Interviewer: The target is an acyl carrier protein from an unclassified Spiroplasma: MNILKELKTLIDTENIRVRVKNITPTTKFAESGIDSLDLVNLAMAIESKHGITIDDATLLSLKEKSVQDFIDVIEKQVAAKNK

The starting binder is a nanobody: EVQLVESGGGLVQAGESLRLSCAASGSIHKDARVGWYRQPPGKQREGVAAIMSTSLIVYAESVKGRFAISKANAKNTVYLQMNSLRPEDTAVYYCKVYMMRLAYWGQGTQVTVSS

In silico complex, binder last:
């Protein structure tokens, strides 16, 4: 499972405009040009694909955090689902 | 199994207002996330506004202060009030409902804003 790759694919297919040349785990969403609505849309696509749920508060808090934080939330929810 | 039908689109002059409606064929769950998206001519679909499951509202920066999303759960309907319309708002507008880990999309309604 490579959430970073999935995120990059979704950014392209959802036509999300970014201000950075490369999305990396250290990229902060606030500096990337990905707005809160874009982040919600990315998360919902991943929720649907992996059959997971991310609560709204956690999801919206990611705006102030990094791509790695997003990956960590998703991986935690996937691990919890697979138990 | 939930079908969404948008209405209220049309041709308007810049600066005018339109109100879009999205009627659902079934109940919209109280925890649903609902939203509006648009596809400008020759471009891919982009997000406009959403109501989160906690009732928090998120807007694209380009529409903040001009558009207002709302919902009437008793009517299974989502609305988009669009004020101070600009030619760049010209697009097909789509309603989306996300519930039970499934996304439901409407077929779209055309909004054309002339200068």
């Amino acid at each position: 499972m490579n959430i970073l790759k999935e995120l990059k694919t979704l950014i392209d297919t959802e036509n999300i405009r970014v201000r950075v040349k490369n999305i990396t785990p250290t990229t902060k969403f606030a500096e990337s040009g990905i707005d809160s609505l874009d982040l919600v849309n990315l998360a919902m696509a991943i929720e649907s694909k992996h059959g997971i749920t991310i609560d709204d508060a956690t999801l919206l808090s990611l705006k102030e955090k990094s791509v790695q934080d997003f990956i960590d939330v998703i991986e935690k929810q996937v691990a919890a689902k697979n138990k | 199994e939930v079908q969404l039908v948008e209405s209220g689109g049309g041709l308007v002059q810049a600066g005018e207002s339109l109100r879009l409606s999205c009627a659902a064929s079934g109940s919209i769950h109280k925890d649903a996330r609902v939203g509006w998206y648009r596809q400008p001519p020759g471009k891919q679909r982009e997000g406009v506004a959403a109501i989160m499951s906690t009732s928090l509202i998120v807007y694209a920066e380009s529409v903040k202060g001009r558009f207002a999303i709302s919902k009437a759960n008793a009517k299974n309907t989502v609305y988009l009030q669009m004020n101070s319309l600009r030619p760049e708002d010209t697009a097909v507008y789509y309603c989306k409902v996300y519930m039970m880990r499934l996304a439901y999309w409407g077929q779209g309604t055309q909004v054309t804003v002339s200068s």

Numbering each chain sequentially, how does the design sit?

Designer: It lies across a largely helical surface. The binder's Arg33, in CDR1, and Tyr98, in CDR3, rest on target Met44, and Arg33 forms salt bridges with target Glu47 and Asp56. CDR2 covers target Leu37, Val40, Asp56 and Leu60, binder Arg101 reaches the target's Gly51–Thr53 loop, and the framework meets target Asn15 and Asn41. No experiments stand behind these structures or binding outcomes; all are computed predictions.

Interviewer: Is the Leu102→Tyr + Ala103→Leu variant worth synthesizing for tighter binding?

Designer: Yes, it is predicted to bind better, and becomes the parent sequence. Neither original CDR3 residue holds a steady contact. Leu103 now lies against target Met44 and Ala45, its backbone hydrogen-bonding to Ser48, which binder Tyr102 only grazes. Added hydrophobic contact may help, though neither mutation is isolated.

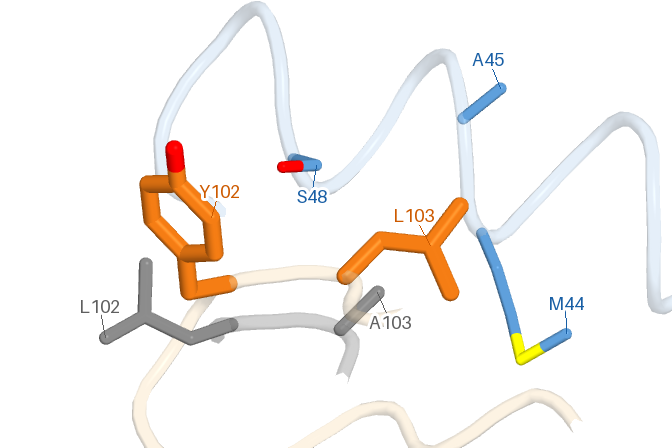
Leu102→Tyr + Ala103→Leu, with old side chains gray, new ones orange, and target Met44, Ala45 and Ser48 blue. In every panel, a dashed line is a polar contact in that particular model; the text goes by what most predictions agree on, which may be fewer bonds.

Interviewer: Does Ser53→Arg leave binding better or worse?

Designer: Better, by prediction, so it is kept. This CDR2 position gives up a side-chain hydrogen bond to target Asp56, retains the backbone one and reaches target Thr53. A positive charge plausibly suits this acidic neighborhood.

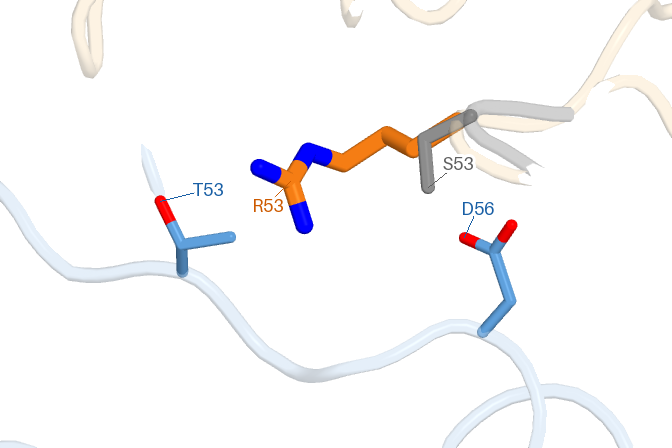
Ser53→Arg beside target Thr53 and Asp56.

Interviewer: Is binding preserved with Tyr98→His?

Designer: Essentially preserved in the model, so the parent sequence stays. Histidine still covers target Met44 and Glu47, trading backbone hydrogen bonds at Glu47 and Ile52 for one to Glu47's side chain. Another polar ring apparently serves.

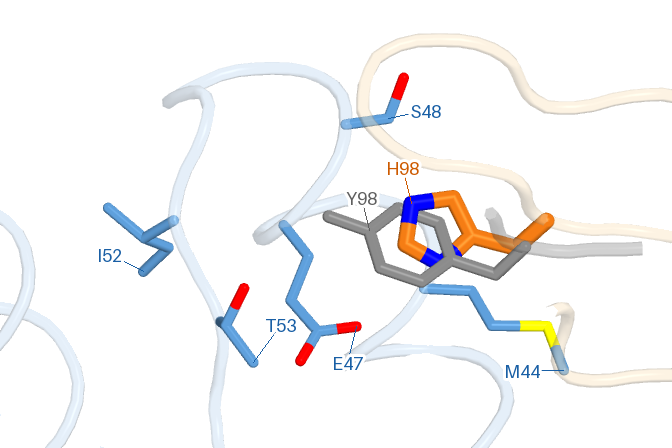
Tyr98→His with target Met44, Glu47, Ser48 and Ile52.

Interviewer: What would you anticipate from Leu103→Val?

Designer: A large decline in predicted binding. The shorter valine loses target Met44 and Ala45 and only brushes Ser48, suggesting that it cannot reach the helix properly.

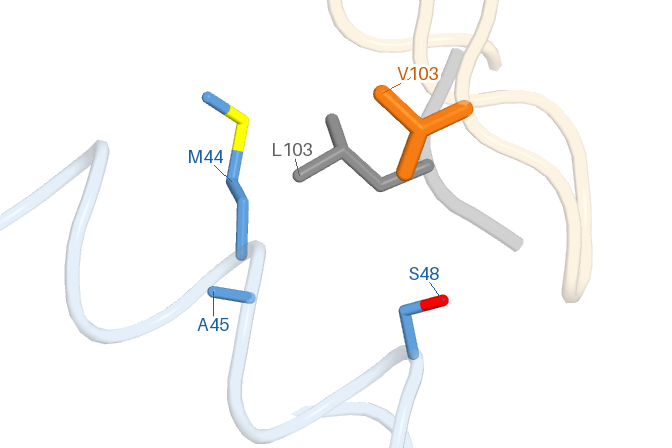
Leu103→Val near target Met44, Ala45 and Ser48.

Interviewer: Would Lys96→Glu raise or lower binding?

Designer: It is expected to lower it sharply. This CDR3 lysine forms a salt bridge with target Glu14, hydrogen-bonds to Asn41 and leans on Met44. Glutamate, shorter and oppositely charged, merely skims the last two.

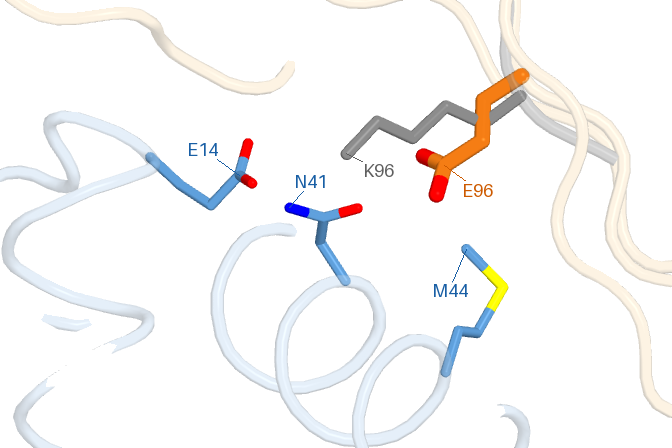
Lys96→Glu with target Glu14, Asn41 and Met44.

Interviewer: Does Ala50→Phe + Thr54→His bind less well than the parent sequence?

Designer: Yes, less well in the prediction. In CDR2, Phe50 adds packing against target Leu37 and Met44, but His54 keeps only the backbone bond of threonine's hold on target Asp56. The binder also shifts, and either mutation could be responsible.

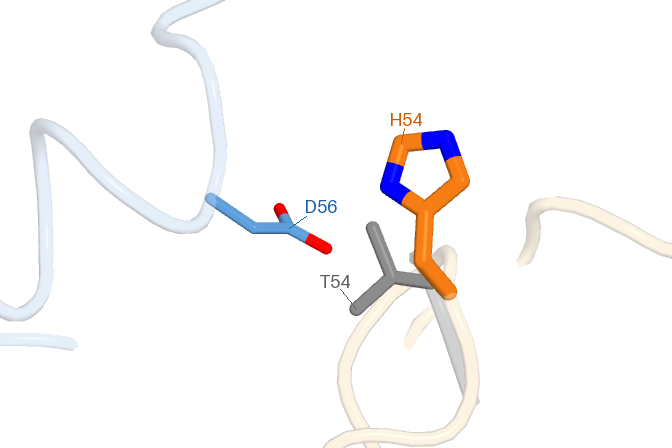
Thr54→His beside target Asp56.

Interviewer: Is Tyr98→Thr worth making?

Designer: No, predicted binding is far worse. Threonine still touches target Met44 and Ser48 but loses Glu47 and the hydrogen bond to Ile52's backbone, probably for lack of the ring's reach.

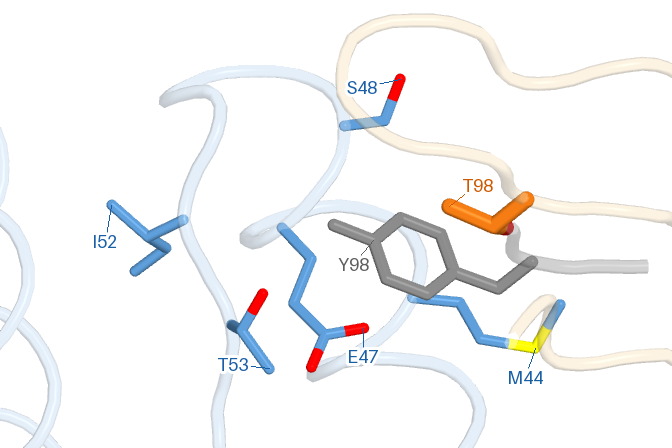
Tyr98→Thr with target Met44, Glu47, Ser48 and Ile52.

Interviewer: Tell me whether Thr54→Ser + Leu56→Ile binds better or worse.

Designer: Far worse, as modelled. Ser54 retains the contacts with target Asp56, and Ile56, also in CDR2, sits more firmly on target Leu60, so local contacts don't explain it. Farther away, framework contacts with target Glu14, Ile16 and Arg17 disappear.

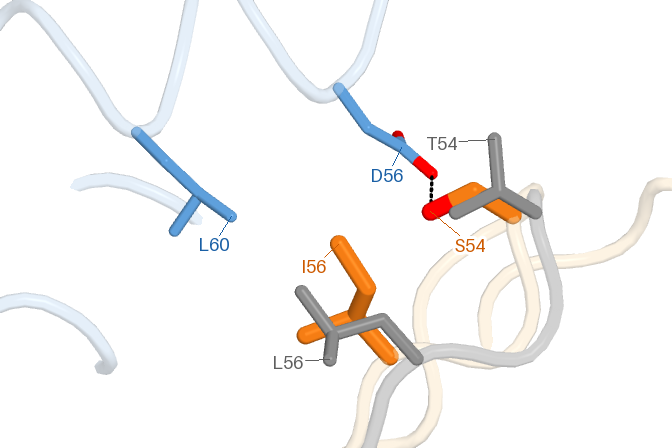
Thr54→Ser + Leu56→Ile near target Asp56 and Leu60.

Interviewer: Does binding hold up with Lys96→Leu?

Designer: No, it is predicted to fall steeply. Leucine scarcely meets target Asn41 and loses Glu14 and Met44. With neutral and acidic replacements both costly, this parent sequence seems to need lysine's charge and length.

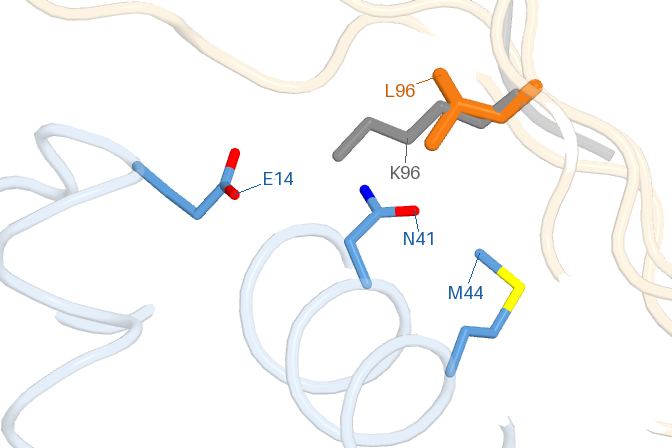
Lys96→Leu with target Glu14, Asn41 and Met44.

Interviewer: What outcome would you expect from Leu103→Phe?

Designer: A large computed decline. Leucine fits against target Met44 and Ala45, whereas this variant cannot be placed reliably on the target, leaving no new contacts to interpret.

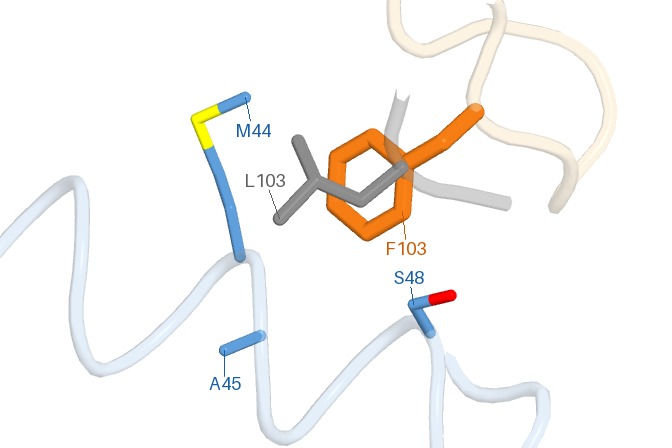
Leu103→Phe near target Met44, Ala45 and Ser48.

Interviewer: Would Arg33→Ile + Met52→Leu + Leu103→Phe raise or lower binding?

Designer: Raise it, the prediction says, and all three enter the parent sequence. Ile33 stays on target Met44 without arginine's salt bridges, while binder Arg53 pairs with target Glu47. In CDR2, Leu52 keeps methionine's contacts with target Val40, Asp56 and Leu60. Phe103 settles on target Met44 and Ser48; given the previous round, its value appears to depend on the accompanying mutations.

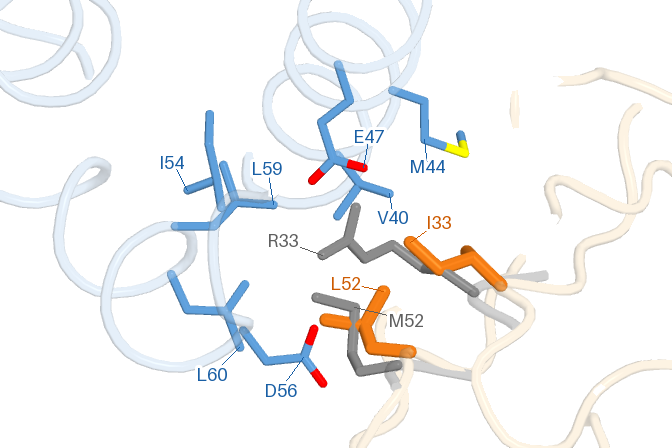
Arg33→Ile + Met52→Leu with target Val40, Met44, Glu47, Asp56 and Leu60.

Interviewer: Does Thr54→Asp + Val58→Ile + Lys96→Phe bind less well?

Designer: Yes, far less well in the model, and the binder moves. Ile58 leaves target Leu37 for Val40 and Leu60, and Phe96 meets target Leu37 and Asn41, replacing a lysine now only loosely engaged. Asp54 loses target Asp56 entirely, possibly through charge repulsion, though the effects can't be separated.

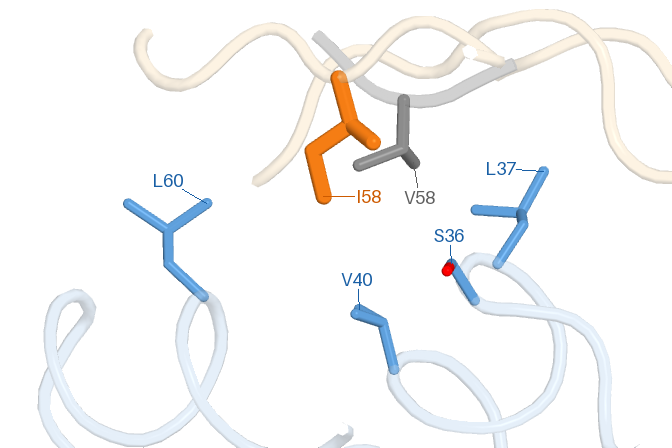
Val58→Ile near target Leu37, Val40 and Leu60.

Interviewer: Would Tyr98→Leu + Arg101→His + Phe103→Asn merit synthesis?

Designer: No, it is predicted to bind worse. Leu98 cannot make tyrosine's hydrogen bonds to target Glu47 and Ser48, His101 loses those to target Gly51 and Thr53, and Asn103 exchanges aromatic packing for a bond to target Met44's backbone. Each loss may contribute.

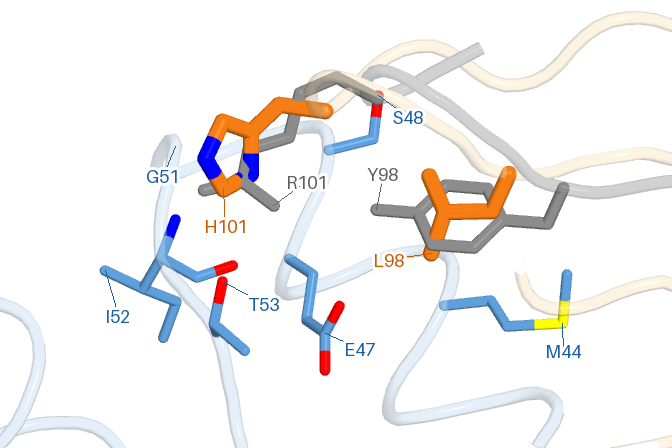
Tyr98→Leu + Arg101→His with target Met44, Glu47, Gly51 and Thr53.

Interviewer: And Tyr98→Leu alone: better or worse?

Designer: Far worse, by prediction. Leucine holds only target Met44, and binder Arg101 loses target Ile52 and Thr53, so tyrosine may also steady the surrounding CDR3.

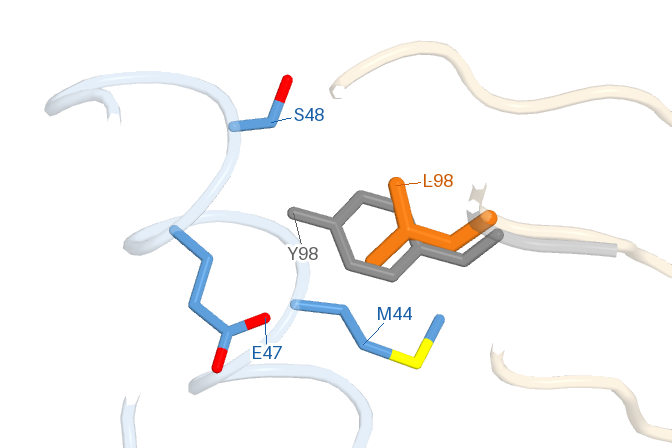
Tyr98→Leu beside target Met44, Glu47 and Ser48.

Interviewer: Is binding preserved with Tyr98→Glu?

Designer: No, modelled binding is greatly reduced. Contact with target Met44 survives, but the hydrogen bonds go, and a negative charge sits close to target Glu47, probably repelling it.

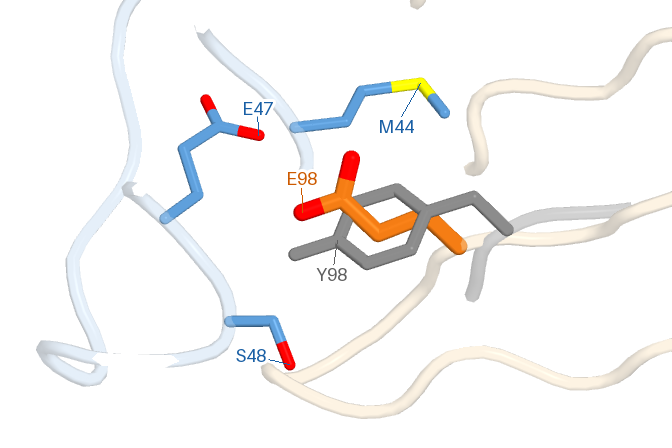
Tyr98→Glu beside target Met44, Glu47 and Ser48.

Interviewer: What do you anticipate from Leu56→Val + Arg101→Tyr?

Designer: A predicted improvement, and both are carried forward. Val56 rests on target Leu60, which leucine only grazes. Tyr101 loses arginine's hydrogen bonds to target Gly51 and Ile52 but still covers both, keeps the Thr53 bond and adds packing on Glu47 and Ser48. Closer fit at either site could explain the gain.

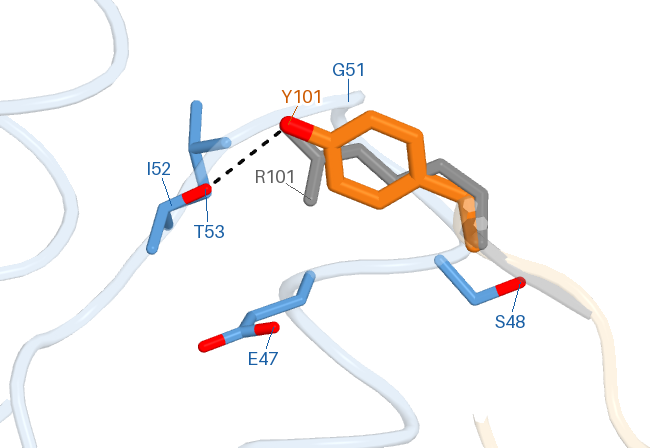
Arg101→Tyr with target Glu47, Ser48, Gly51, Ile52 and Thr53.

Interviewer: Would Thr54→Leu + Val56→Thr + Lys96→Ala raise or lower binding?

Designer: Lower it greatly, according to the model. Thr56 still meets target Leu60, and Ala96 sheds only faint contacts. Leu54 keeps just the backbone bond to target Asp56, making the missing hydroxyl a suspect, though not an isolated one.

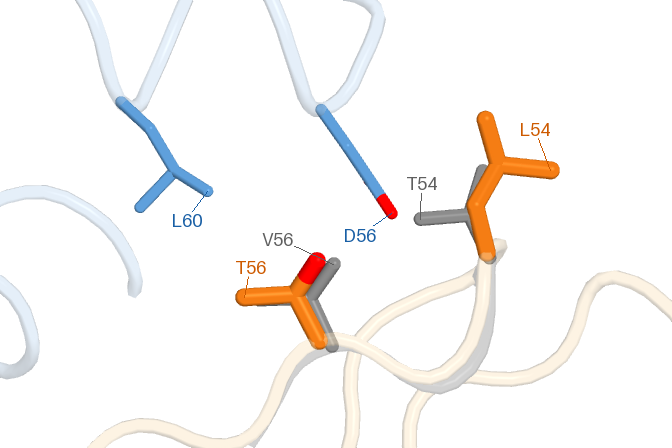
Thr54→Leu + Val56→Thr near target Asp56 and Leu60.

Interviewer: Does Ser55→Gly + Phe103→Leu bind less well than the parent sequence?

Designer: Yes, that is the prediction. Leu103 retains target Met44 but loses Ser48, and binder Tyr101 slips off target Glu47. Binder position 55 has no lasting contact either way, although glycine might loosen CDR2.

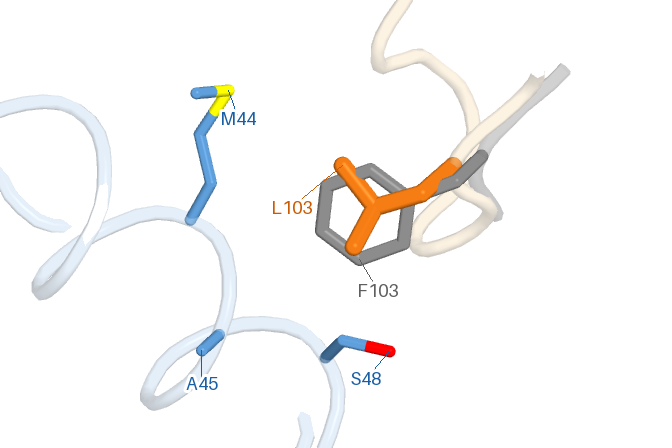
Phe103→Leu near target Met44, Ala45 and Ser48.

Interviewer: Is Tyr98→Leu worth synthesizing in the current parent sequence?

Designer: No, expected binding is again far worse. Leucine keeps target Met44 but loses both packing and hydrogen bonding with Glu47, while binder Tyr101 stops packing against target Glu47 and Ser48.

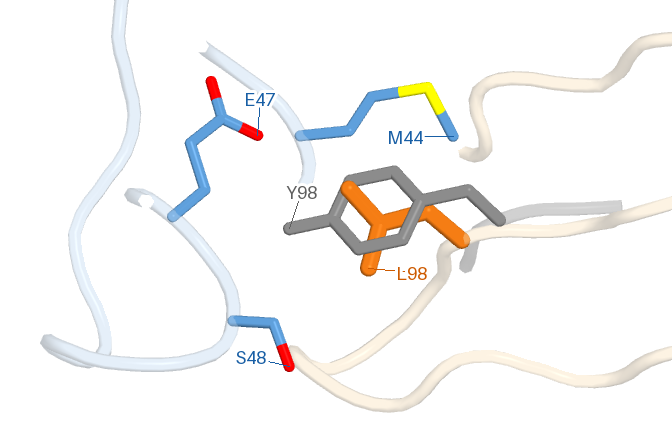
Tyr98→Leu with target Met44, Glu47 and Ser48.

Interviewer: Which design comes out best?

Designer: The one carrying Arg33→Ile + Met52→Leu + Ser53→Arg + Leu56→Val + Arg101→Tyr + Leu102→Tyr + Ala103→Phe. It is predicted to bind far better than the start, with a confidently modelled interface.

Its sequence is: EVQLVESGGGLVQAGESLRLSCAASGSIHKDAIVGWYRQPPGKQREGVAAILRTSVIVYAESVKGRFAISKANAKNTVYLQMNSLRPEDTAVYYCKVYMMYYFYWGQGTQVTVSS

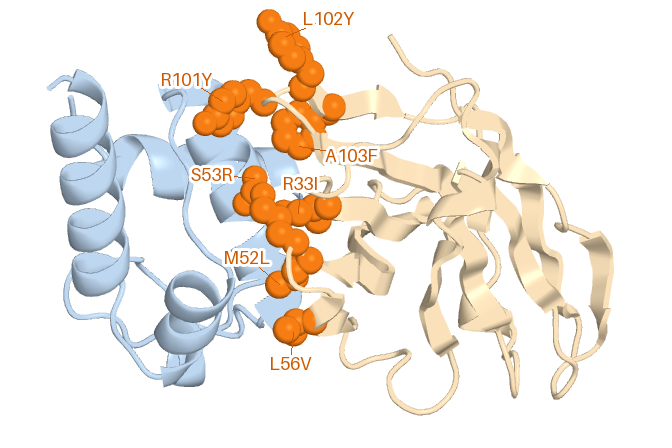
The final complex, with the target pale blue, the binder pale orange and side chains that differ from the start as orange spheres.

Interviewer: What does this target want from a binder?

Designer: The predictions favor hydrophobic cover for target Met44, here from binder Ile33, Tyr98 and Phe103, with polar partners for the acids nearby. Binder position 98 does best with a hydrogen-bonding ring, tyrosine or histidine, facing target Glu47. Binder Arg53 supplies a countercharge, and Thr54 holds target Asp56. Aliphatic side chains at binder positions 52, 56 and 58 cover target Leu37, Val40 and Leu60, while binder Tyr101 spans the helix and adjoining loop. Apart from Arg53, the retained mutations are supported only in combination, and Phe103 fares poorly when introduced alone.

The predictions disfavor small, aliphatic or acidic residues at binder position 98, valine at 103, and replacing Lys96. Every combination that changes Thr54 also loses predicted binding, so it is safest left alone.